The target is anaphase-promoting complex subunit 7 from Salmonidae.

Target sequence: MNVIDHVRDMAAAGLHSNVRIMSGLLLTMSNNNPELFSPSQKYQLLVYHADAIFHDKEYRNAACKYNMGTAAEESSQQNF

Starting antibody Fv, numbered sequentially along each chain: VH: EVQLQQSGPVLVKPGASVKISCKASGYTIANHAMHWVRQSNGKSLEWIGRIVALFGLISYKHNFKDKASLTVDKSSSTAYMELHSLTSEDSAVYYCARGQYYYWGQGTTLTVSS VL: QAVVTQESALTTSPGETVTLTCRSSTGALTPLTYPNWVQEKPDHLFTGLIAGTSRRLPGVPARFSGSLIGDKAALTITGAQTEDEAIYFCALEYGDITVFGGGTKLTVL

Predicted starting complex, target first:
């Protein structure tokens, strides 16, 4: 099983922070050593990375909104 | 200094399999792509496949998918290409090349003859 | 399926500028096609010159440059020298596979 399969499996499991960290590291390695990933593989990593950032930002936004909506009201709750 | 040393010439009969080696020195073999390329008729190059052992990434050109098998032995710093079901059309000089094709092995001549 | 096409032969003279081209049957090239240029000198002496359209590999003389021109990848030799007489291959990336062109024999007279 190759490293992109591992990223795929983490994404399918909803592990967005792990996907963000791992795909980000792999993209940095690709930029430093372009031979490591084909253009197709680099594209797949870019998509996983962007998707993970989107989900991670929505989680942080939901948590931030919950903390700001303190004593007087119930939070607008968000699914994870 | 980076060097790629390939195994010597091979003469085999049709239907045989052969394993060609490419020993890398001067760098960590798993951390770079290793390409395999063949040259037929003294001019044309055909890309066969690539392996990046660090990440378990292996790619083959479609027509070589059932013909070639690429592996890396990290402990011996050696890349291998096994070629299966050989025919006379597989007679060529086979090269390993690192990464962006800057470093090449010296070539391994394969002759498939009855 | 993709066919990579190069001039079969070109002739130039010392001091002249010559441009070798590399075309894809699938259409215009982009940086994602990641053109590489490889030189073969006599007795199968291969070395890479240019990676990723225009990046000159270590030790490659400055007279060699790579670019995209129109729908093609180009290798330009500005001020060709007699030792530049060689066969030049381009390689293009298509997804996760590579396709080499047929090679251009450059003669420097």
């Amino acid at each position: 099983m190759n490293v992109i399969d591992h990223v795929r499996d983490m994404a399918a499991a909803g592990l967005h922070s792990n996907v963000r960290i791992m795909s980000g590291l792999l993209l940095t390695m690709s930029n430093n050593n372009p031979e490591l990933f084909s253009p197709s593989q680099k594209y797949q990593l870019l998509v996983y990375h962007a998707d993970a950032i989107f989900h991670d930002k929505e989680y942080r936004n939901a948590a931030c909104k919950y903390n700001m909506g303190t004593a007087a009201e119930e939070s607008s709750q968000q699914n994870f | 200094e980076v060097q790629l040393q390939q195994s010597g010439p091979v003469l085999v009969k049709p239907g045989a399999s052969v394993k060609i080696s490419c020993k890398a020195s001067g760098y960590t073999i798993a951390n770079h792509a290793m390409h395999w390329v063949r040259q037929s008729n003294g001019k044309s190059l055909e890309w066969i496949g690539r392996i990046v052992a660090l990440f378990g990434l292996i790619s083959y050109k479609h027509n070589f998918k059932d013909k070639a098998s690429l592996t890396v032995d990290k402990s011996s710093s050696t890349a291998y290409m096994e070629l299966h079901s050989l025919t006379s059309e597989d007679s060529a000089v086979y090269y390993c090349a690192r990464g962006q094709y800057y470093y090449w092995g010296q070539g391994t001549t394969l002759t498939v003859s009855s | 399926q993709a066919v990579v096409t190069q001039e079969s032969a070109l002739t130039t003279s010392p001091g002249e500028t010559v441009t070798l081209t590399c075309r894809s049957s699938t259409g215009a090239l982009t940086p994602l096609t990641y053109p590489n240029w490889v030189q073969e000198k006599p007795d199968h002496l291969f070395t890479g010159l240019i990676a990723g359209t225009s990046r000159r590999l270590p030790g490659v003389p400055a007279r060699f440059s790579g670019s995209l021109i129109g729908d093609k990848a180009a290798l330009t030799i500005t001020g060709a020298q007699t030792e530049d007489e060689a066969i030049y291959f381009c390689a293009l990336e298509y997804g996760d596979i590579t396709v080499f062109g047929g090679g251009t024999k450059l003669t420097v007279l």

Nothing here has been made or tested in a lab, so all structures and binding outcomes are predictions.

Do light-chain Thr30Gly, Leu32Phe and Tyr34Arg add up to a gain in affinity? Yes, predicted affinity improves, and this mutant becomes the incumbent. In the first light-chain loop, Tyr34 rests against target Pro34, whereas Arg34 hydrogen-bonds to the backbone of target Pro34 and Phe37 and packs against Pro39. Arginine's several donors plausibly suit these backbone carbonyls. Leu32 only grazes target Pro39, while the larger Phe32 lies against both Pro39 and Tyr43. Position 30 makes no lasting contact either way. Heavy-chain Ala33 and Arg50 also gain hydrogen bonds to target Glu35, though no one replacement can claim the credit.

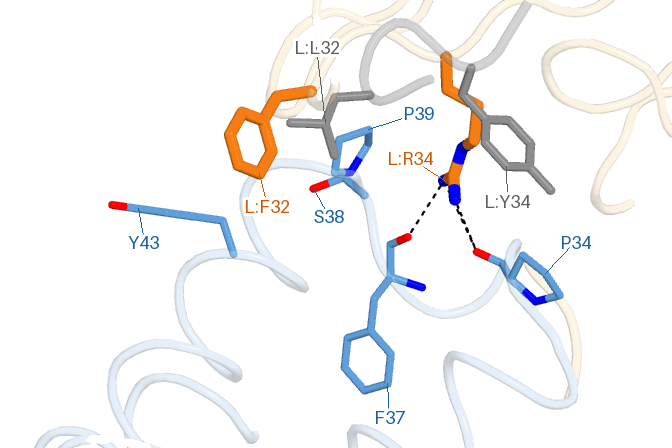
Light-chain Leu32Phe and Tyr34Arg beside target Pro34, Phe37, Pro39 and Tyr43, with old side chains gray, new ones orange and target residues blue. Each close-up shows one of several predicted models, with close polar atoms joined by dashes; the discussion ignores those that don't recur across predictions.

Could heavy-chain Gln100Met and light-chain Glu93His give the binder a tighter hold? No, the modelled hold is far looser. Both sit in the third loop of their chains. Position 100 hardly reaches the target with either side chain, but His93 gives up the packing of Glu93 against target Pro39. Light-chain Arg34 also loses its bond to target Phe37 and its contact with Pro39, which suggests that the disturbance spreads to neighbors.

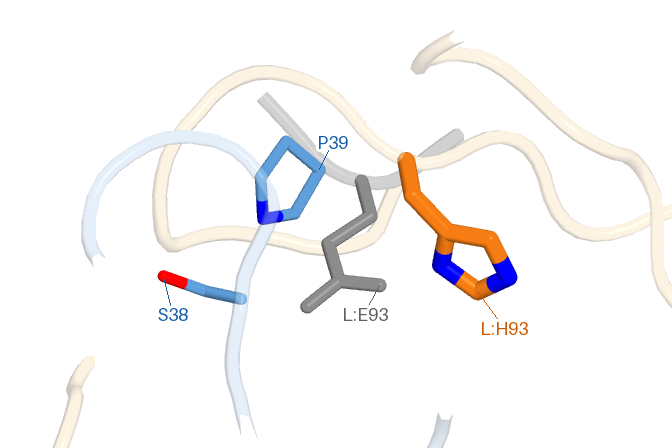
Light-chain Glu93His near target Ser38 and Pro39.

Is the version with heavy-chain Ala33Leu and Phe55Leu a better binder than the incumbent? No, it is predicted to be much poorer, and it docks differently. Phe55, in the second heavy-chain loop, nestles among target Val3, Leu26, Met29, Leu36 and Phe37 and forms a backbone-to-backbone hydrogen bond with Val3. Leu55 keeps only Leu26 and Met29. In the first loop, Leu33 still touches target Glu35, but the backbone bond that Ala33 makes there moves to target Asn33. Added bulk at 33 or a less well filled hydrophobic patch could explain the shift.

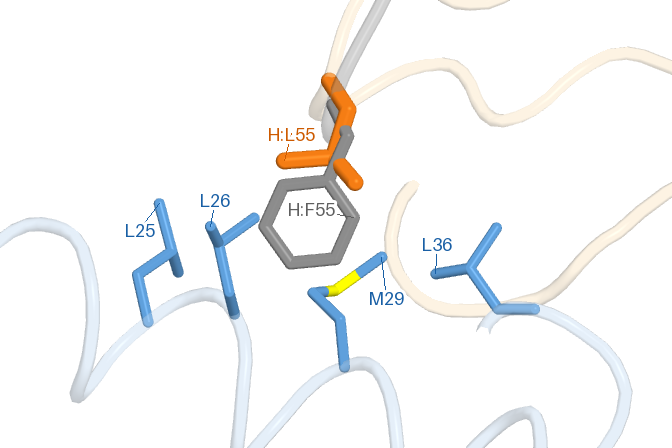
Heavy-chain Phe55Leu with target Leu25, Leu26, Met29 and Leu36, the old binder laid onto the new pose.

Could heavy-chain Leu54Phe and Leu57Trp boost binding? No, binding is expected to fall sharply, and no reliable docking emerges. In the incumbent, Leu54 has no lasting contact, while Leu57 fits against target Asn2, Ile4, Phe37 and Gln41. Tryptophan may be too large for that space, but without a dependable structure this remains a guess.

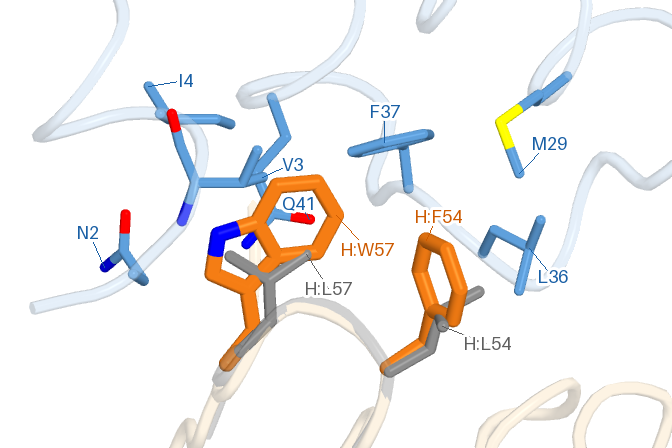
Heavy-chain Leu57Trp and Leu54Phe laid onto the earlier pose, near target Asn2, Ile4, Met29, Phe37 and Gln41.

Are heavy-chain Gly56Arg and Tyr102Lys affinity-raising replacements? Yes, computed affinity rises, and the mutant takes over as incumbent. Gly56, between Phe55 and Leu57, only brushes target Asn2, and Arg56 supplies a long side chain that lies against it. Position 102, in the third loop, has no stable contact before or after. The added packing is the visible explanation, although Lys102 could contribute indirectly.

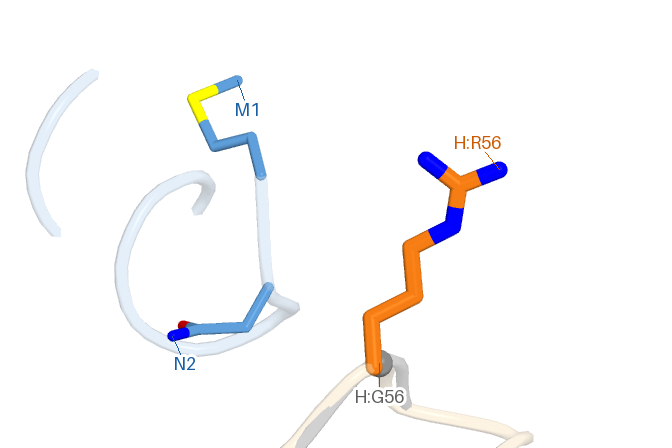
Heavy-chain Gly56Arg beside target Met1 and Asn2.

Could heavy-chain Arg50Lys and Leu57Pro tighten the grip? No, the predicted grip is far weaker, with no trustworthy bound structure. In the incumbent, Arg50 hydrogen-bonds to the backbone of target Glu35 and Leu36. Lysine keeps the charge but lacks the broad guanidinium group that can span adjacent carbonyls. Proline, meanwhile, constrains the loop and has less reach than leucine toward target Ile4 and Phe37. Either could be responsible.

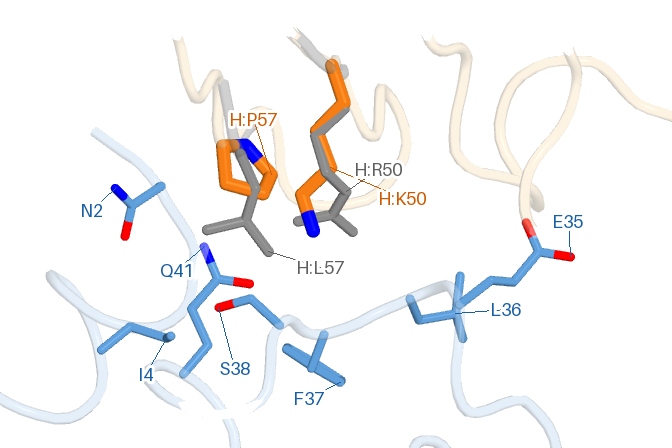
Heavy-chain Leu57Pro and Arg50Lys laid onto the earlier pose, near target Ile4, Glu35, Leu36, Phe37 and Gln41.

Does the mutant with heavy-chain Asn31Gly, Leu54Gly and Phe55Leu outdo the incumbent? No, it is a much poorer binder in the prediction. Asn31 and Leu54 barely meet the target, so the glycines forfeit little contact, though they may loosen their loops. Leu55 keeps the backbone bond to target Val3 and packs against Val3 and Phe37, but loses Leu26, Met29 and Leu36. In both mutants carrying it, leucine covers only part of the patch that phenylalanine spans.

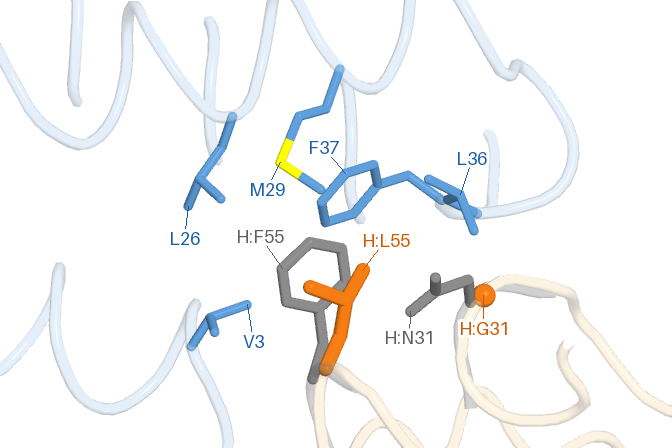
Heavy-chain Phe55Leu and Asn31Gly with target Val3, Leu26, Met29, Leu36 and Phe37.

Could light-chain Arg34Ile and Glu93Phe strengthen binding? No, modelled binding drops steeply. Ile34 still touches target Pro39, but its hydrocarbon side chain cannot replace arginine's hydrogen bonds to the backbone of Pro34 and Phe37. Phe93 actually touches more than Glu93 does, adding target Phe37 and Ser38 to Pro39. Extra nonpolar contact seems a poor trade for the polar bonds along this stretch.

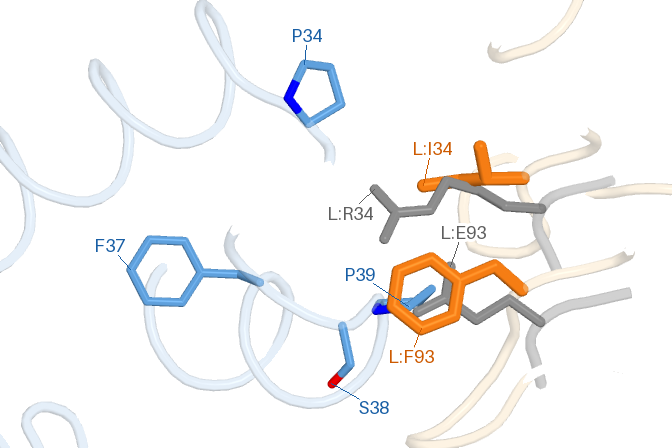
Light-chain Arg34Ile and Glu93Phe beside target Pro34, Phe37, Ser38 and Pro39.

Do heavy-chain Arg56Lys and Leu57Met, with light-chain Glu93Gly, raise affinity? No, predicted affinity is greatly reduced, and the binder finds no convincing placement. The heavy-chain replacements look conservative, but they alter adjacent residues that both pack against target Asn2. Gly93 also removes a side chain that rests on target Pro39. Disturbing both regions at once may be too much, though the effects cannot be separated.

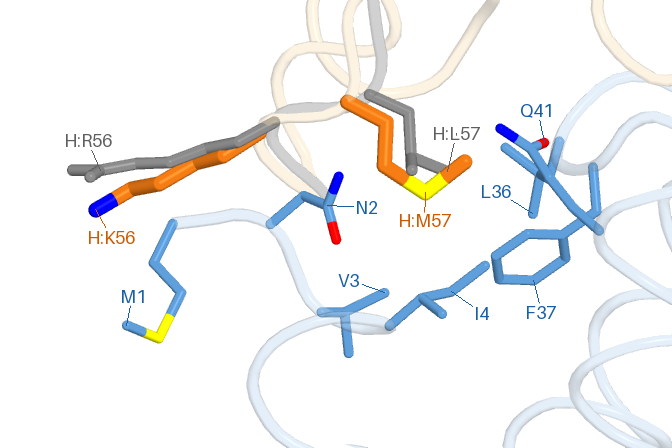
Heavy-chain Leu57Met and Arg56Lys near target Asn2, Ile4, Phe37 and Gln41.

Could heavy-chain Arg50Lys and Gly99Asp make the hold firmer? No, it is expected to be much looser, and the docking is uncertain. The arginine that bonds to the backbone of target Glu35 and Leu36 is gone again. Gly99, in the third loop, just skims Glu35, so aspartate there could crowd that residue and repel its negative charge.

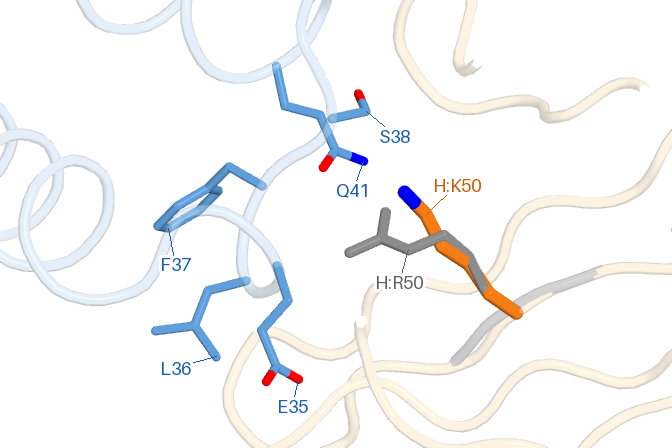
Heavy-chain Arg50Lys laid onto the earlier pose, near target Glu35, Leu36 and Gln41.

Is a binder with heavy-chain Arg50Lys and light-chain Arg34Tyr better than the incumbent? No, it is predicted to be far poorer and has no dependable bound arrangement. This mutant removes both arginines that hold the target backbone between Pro34 and Phe37. The starting design docks with Tyr34, so suspicion falls on Lys50, although it is never tried alone.

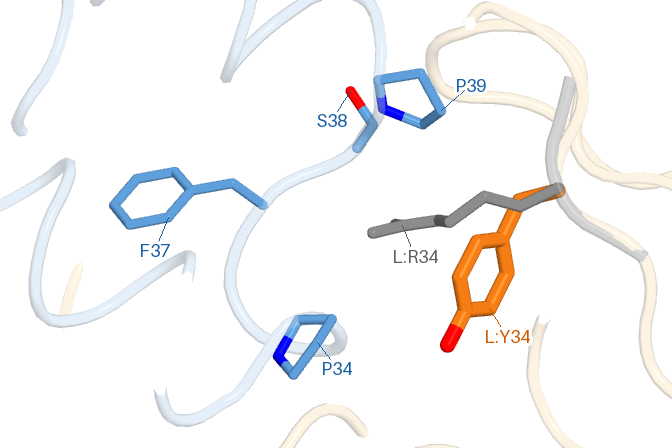
Light-chain Arg34Tyr laid onto the earlier pose, near target Pro34, Phe37 and Pro39.

Could heavy-chain Ala33Phe, Arg50Ser and Phe55Tyr enhance binding? No, computed binding is much worse, and no credible complex forms. Phe33 adds bulk where alanine's backbone bonds to target Glu35. Ser50 is probably too short to reach the backbone that arginine holds, and Tyr55 would bring a hydroxyl into the greasy patch around target Leu26 and Met29. Any of these might account for the result.

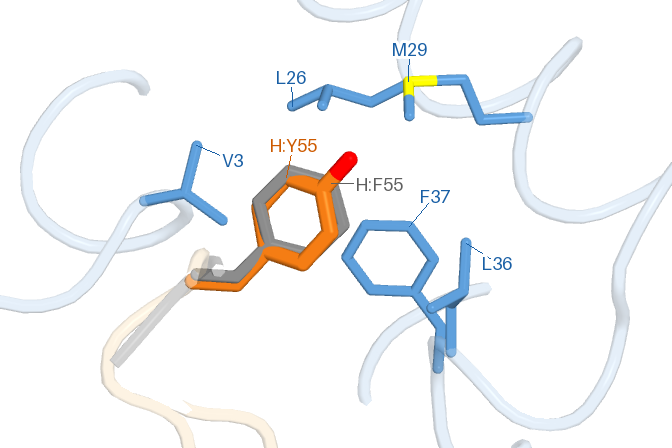
Heavy-chain Phe55Tyr laid onto the earlier pose, among target Val3, Leu26, Met29, Leu36 and Phe37.

Does affinity gain from heavy-chain Arg56Gly with light-chain Arg34Tyr and Ser54Asn? No, it falls a long way in the prediction. Gly56 goes back to brushing target Asn2, and Tyr34 touches target Pro39 without arginine's bonds to Pro34 and Phe37. Position 54, in the second light-chain loop, makes no lasting contact either way. The two reversions are the likelier cause, since each undoes an interaction acquired earlier.

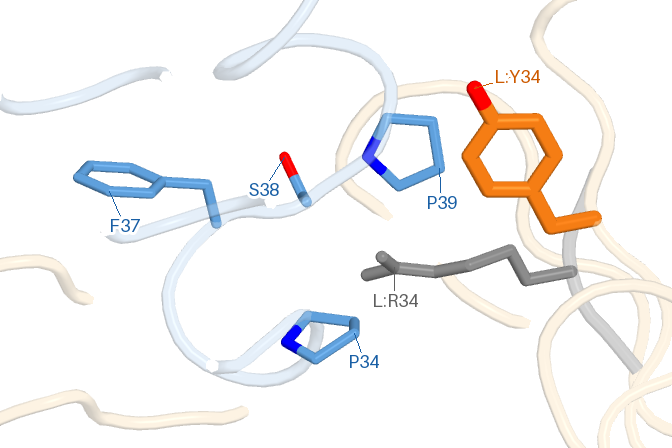
Light-chain Arg34Tyr beside target Pro34, Phe37 and Pro39.

Could heavy-chain Leu57Met, with light-chain Phe32Leu and Asp96Tyr, secure a tighter hold? No, the modelled hold is far looser. Met57 keeps target Asn2 and Phe37 but misses Ile4 and Gln41, while Leu32 retains the contacts with target Pro39 and Tyr43. In the third light-chain loop, Asp96 hydrogen-bonds to target Ser38 and Gln41. Tyr96 instead leans on Gln41 and bonds to Gln44, and neighboring Gly95 loses its backbone bond to target Ser40. A short acceptor appears to fit this polar spot better than a large ring.

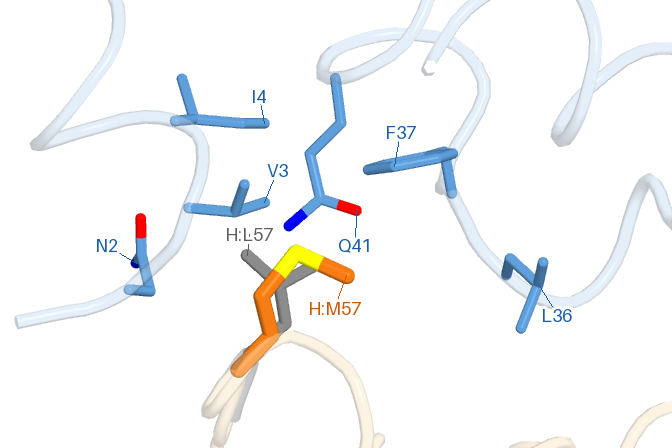
Heavy-chain Leu57Met near target Asn2, Ile4, Phe37 and Gln41.

Is the version with light-chain Phe32Leu and Glu93Ile the stronger binder? No, it is expected to be much weaker. This time Leu32 has no lasting contact with the target. Ile93 leaves target Pro39 and only grazes Glu35, and heavy-chain Ala33 loses its backbone bond to Glu35. Since Leu32 reaches Pro39 and Tyr43 in the previous mutant, its smaller size alone is unlikely to explain these losses.

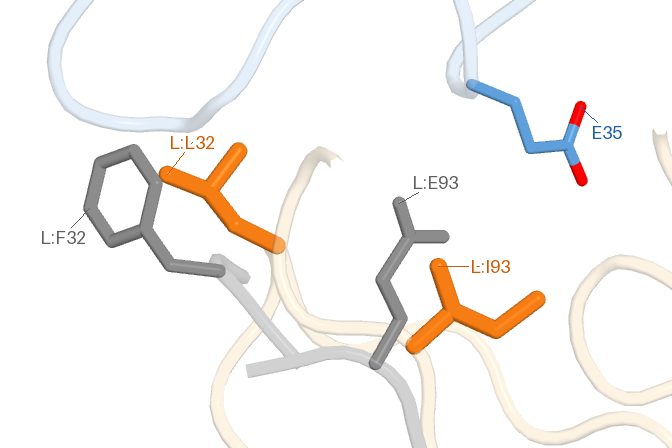
Light-chain Phe32Leu and Glu93Ile with target Glu35, the old binder laid onto the new pose.

Could light-chain Ser54Asn and Arg55Lys boost binding? Yes, predicted binding improves, and this mutant becomes the incumbent. Neither position in the second light-chain loop makes a stable contact with the target, before or after, so the contacts do not explain the gain.

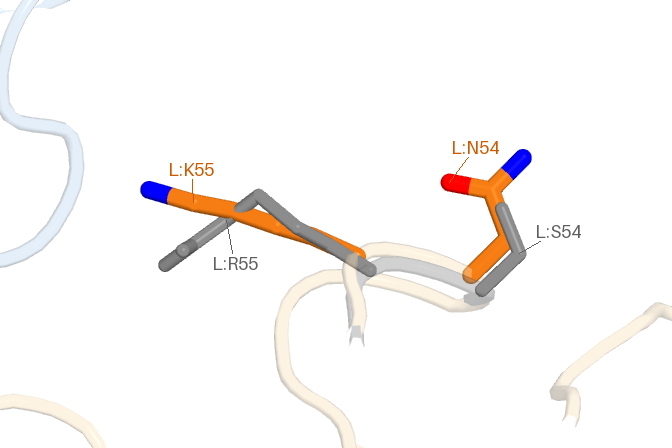
Light-chain Ser54Asn and Arg55Lys, with no target residue close enough to be drawn.

That mutant is the best overall, with a confidently modelled interface and far better predicted binding than the start. It carries heavy-chain Gly56Arg and Tyr102Lys, and light-chain Thr30Gly, Leu32Phe, Tyr34Arg, Ser54Asn and Arg55Lys.

Final sequence: VH: EVQLQQSGPVLVKPGASVKISCKASGYTIANHAMHWVRQSNGKSLEWIGRIVALFRLISYKHNFKDKASLTVDKSSSTAYMELHSLTSEDSAVYYCARGQYKYWGQGTTLTVSS VL: QAVVTQESALTTSPGETVTLTCRSSTGALGPFTRPNWVQEKPDHLFTGLIAGTNKRLPGVPARFSGSLIGDKAALTITGAQTEDEAIYFCALEYGDITVFGGGTKLTVL

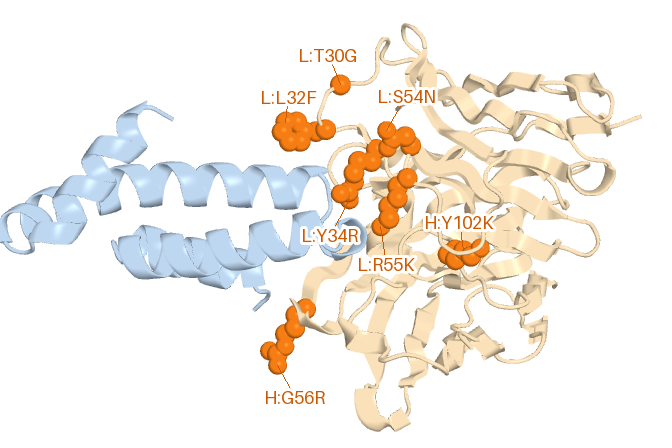
The whole final complex, with the target pale blue, the binder pale orange and side chains that differ from the start as orange spheres.

The predictions favor a binder that pairs hydrophobic packing with hydrogen bonds to the target backbone. On the heavy chain, they favor phenylalanine at 55 to span target Val3, Leu26, Met29, Leu36 and Phe37, leucine at 57 against Ile4 and Phe37, and arginine at 56 along Asn2. Heavy-chain Val52 adds packing on target Leu36, while His32 and the small Ala33 bond to Glu35.

The target backbone from Pro34 to Phe37 appears to want arginine donors, at heavy-chain 50 and light-chain 34. Further along, the favored light chain sets Phe32 against target Tyr43 and Glu93 against Pro39, with Gly95 bonding to the backbone of Ser40 and Asp96 to Ser38.

The predictions argue against replacing either backbone-binding arginine, even with lysine at heavy-chain 50. They also discourage shrinking heavy-chain Phe55, enlarging Ala33 or reshaping Leu57, and trading light-chain Glu93 or Asp96 for hydrophobic bulk. Because every mutant combines replacements, these preferences are inferences, firmest where several mutants agree.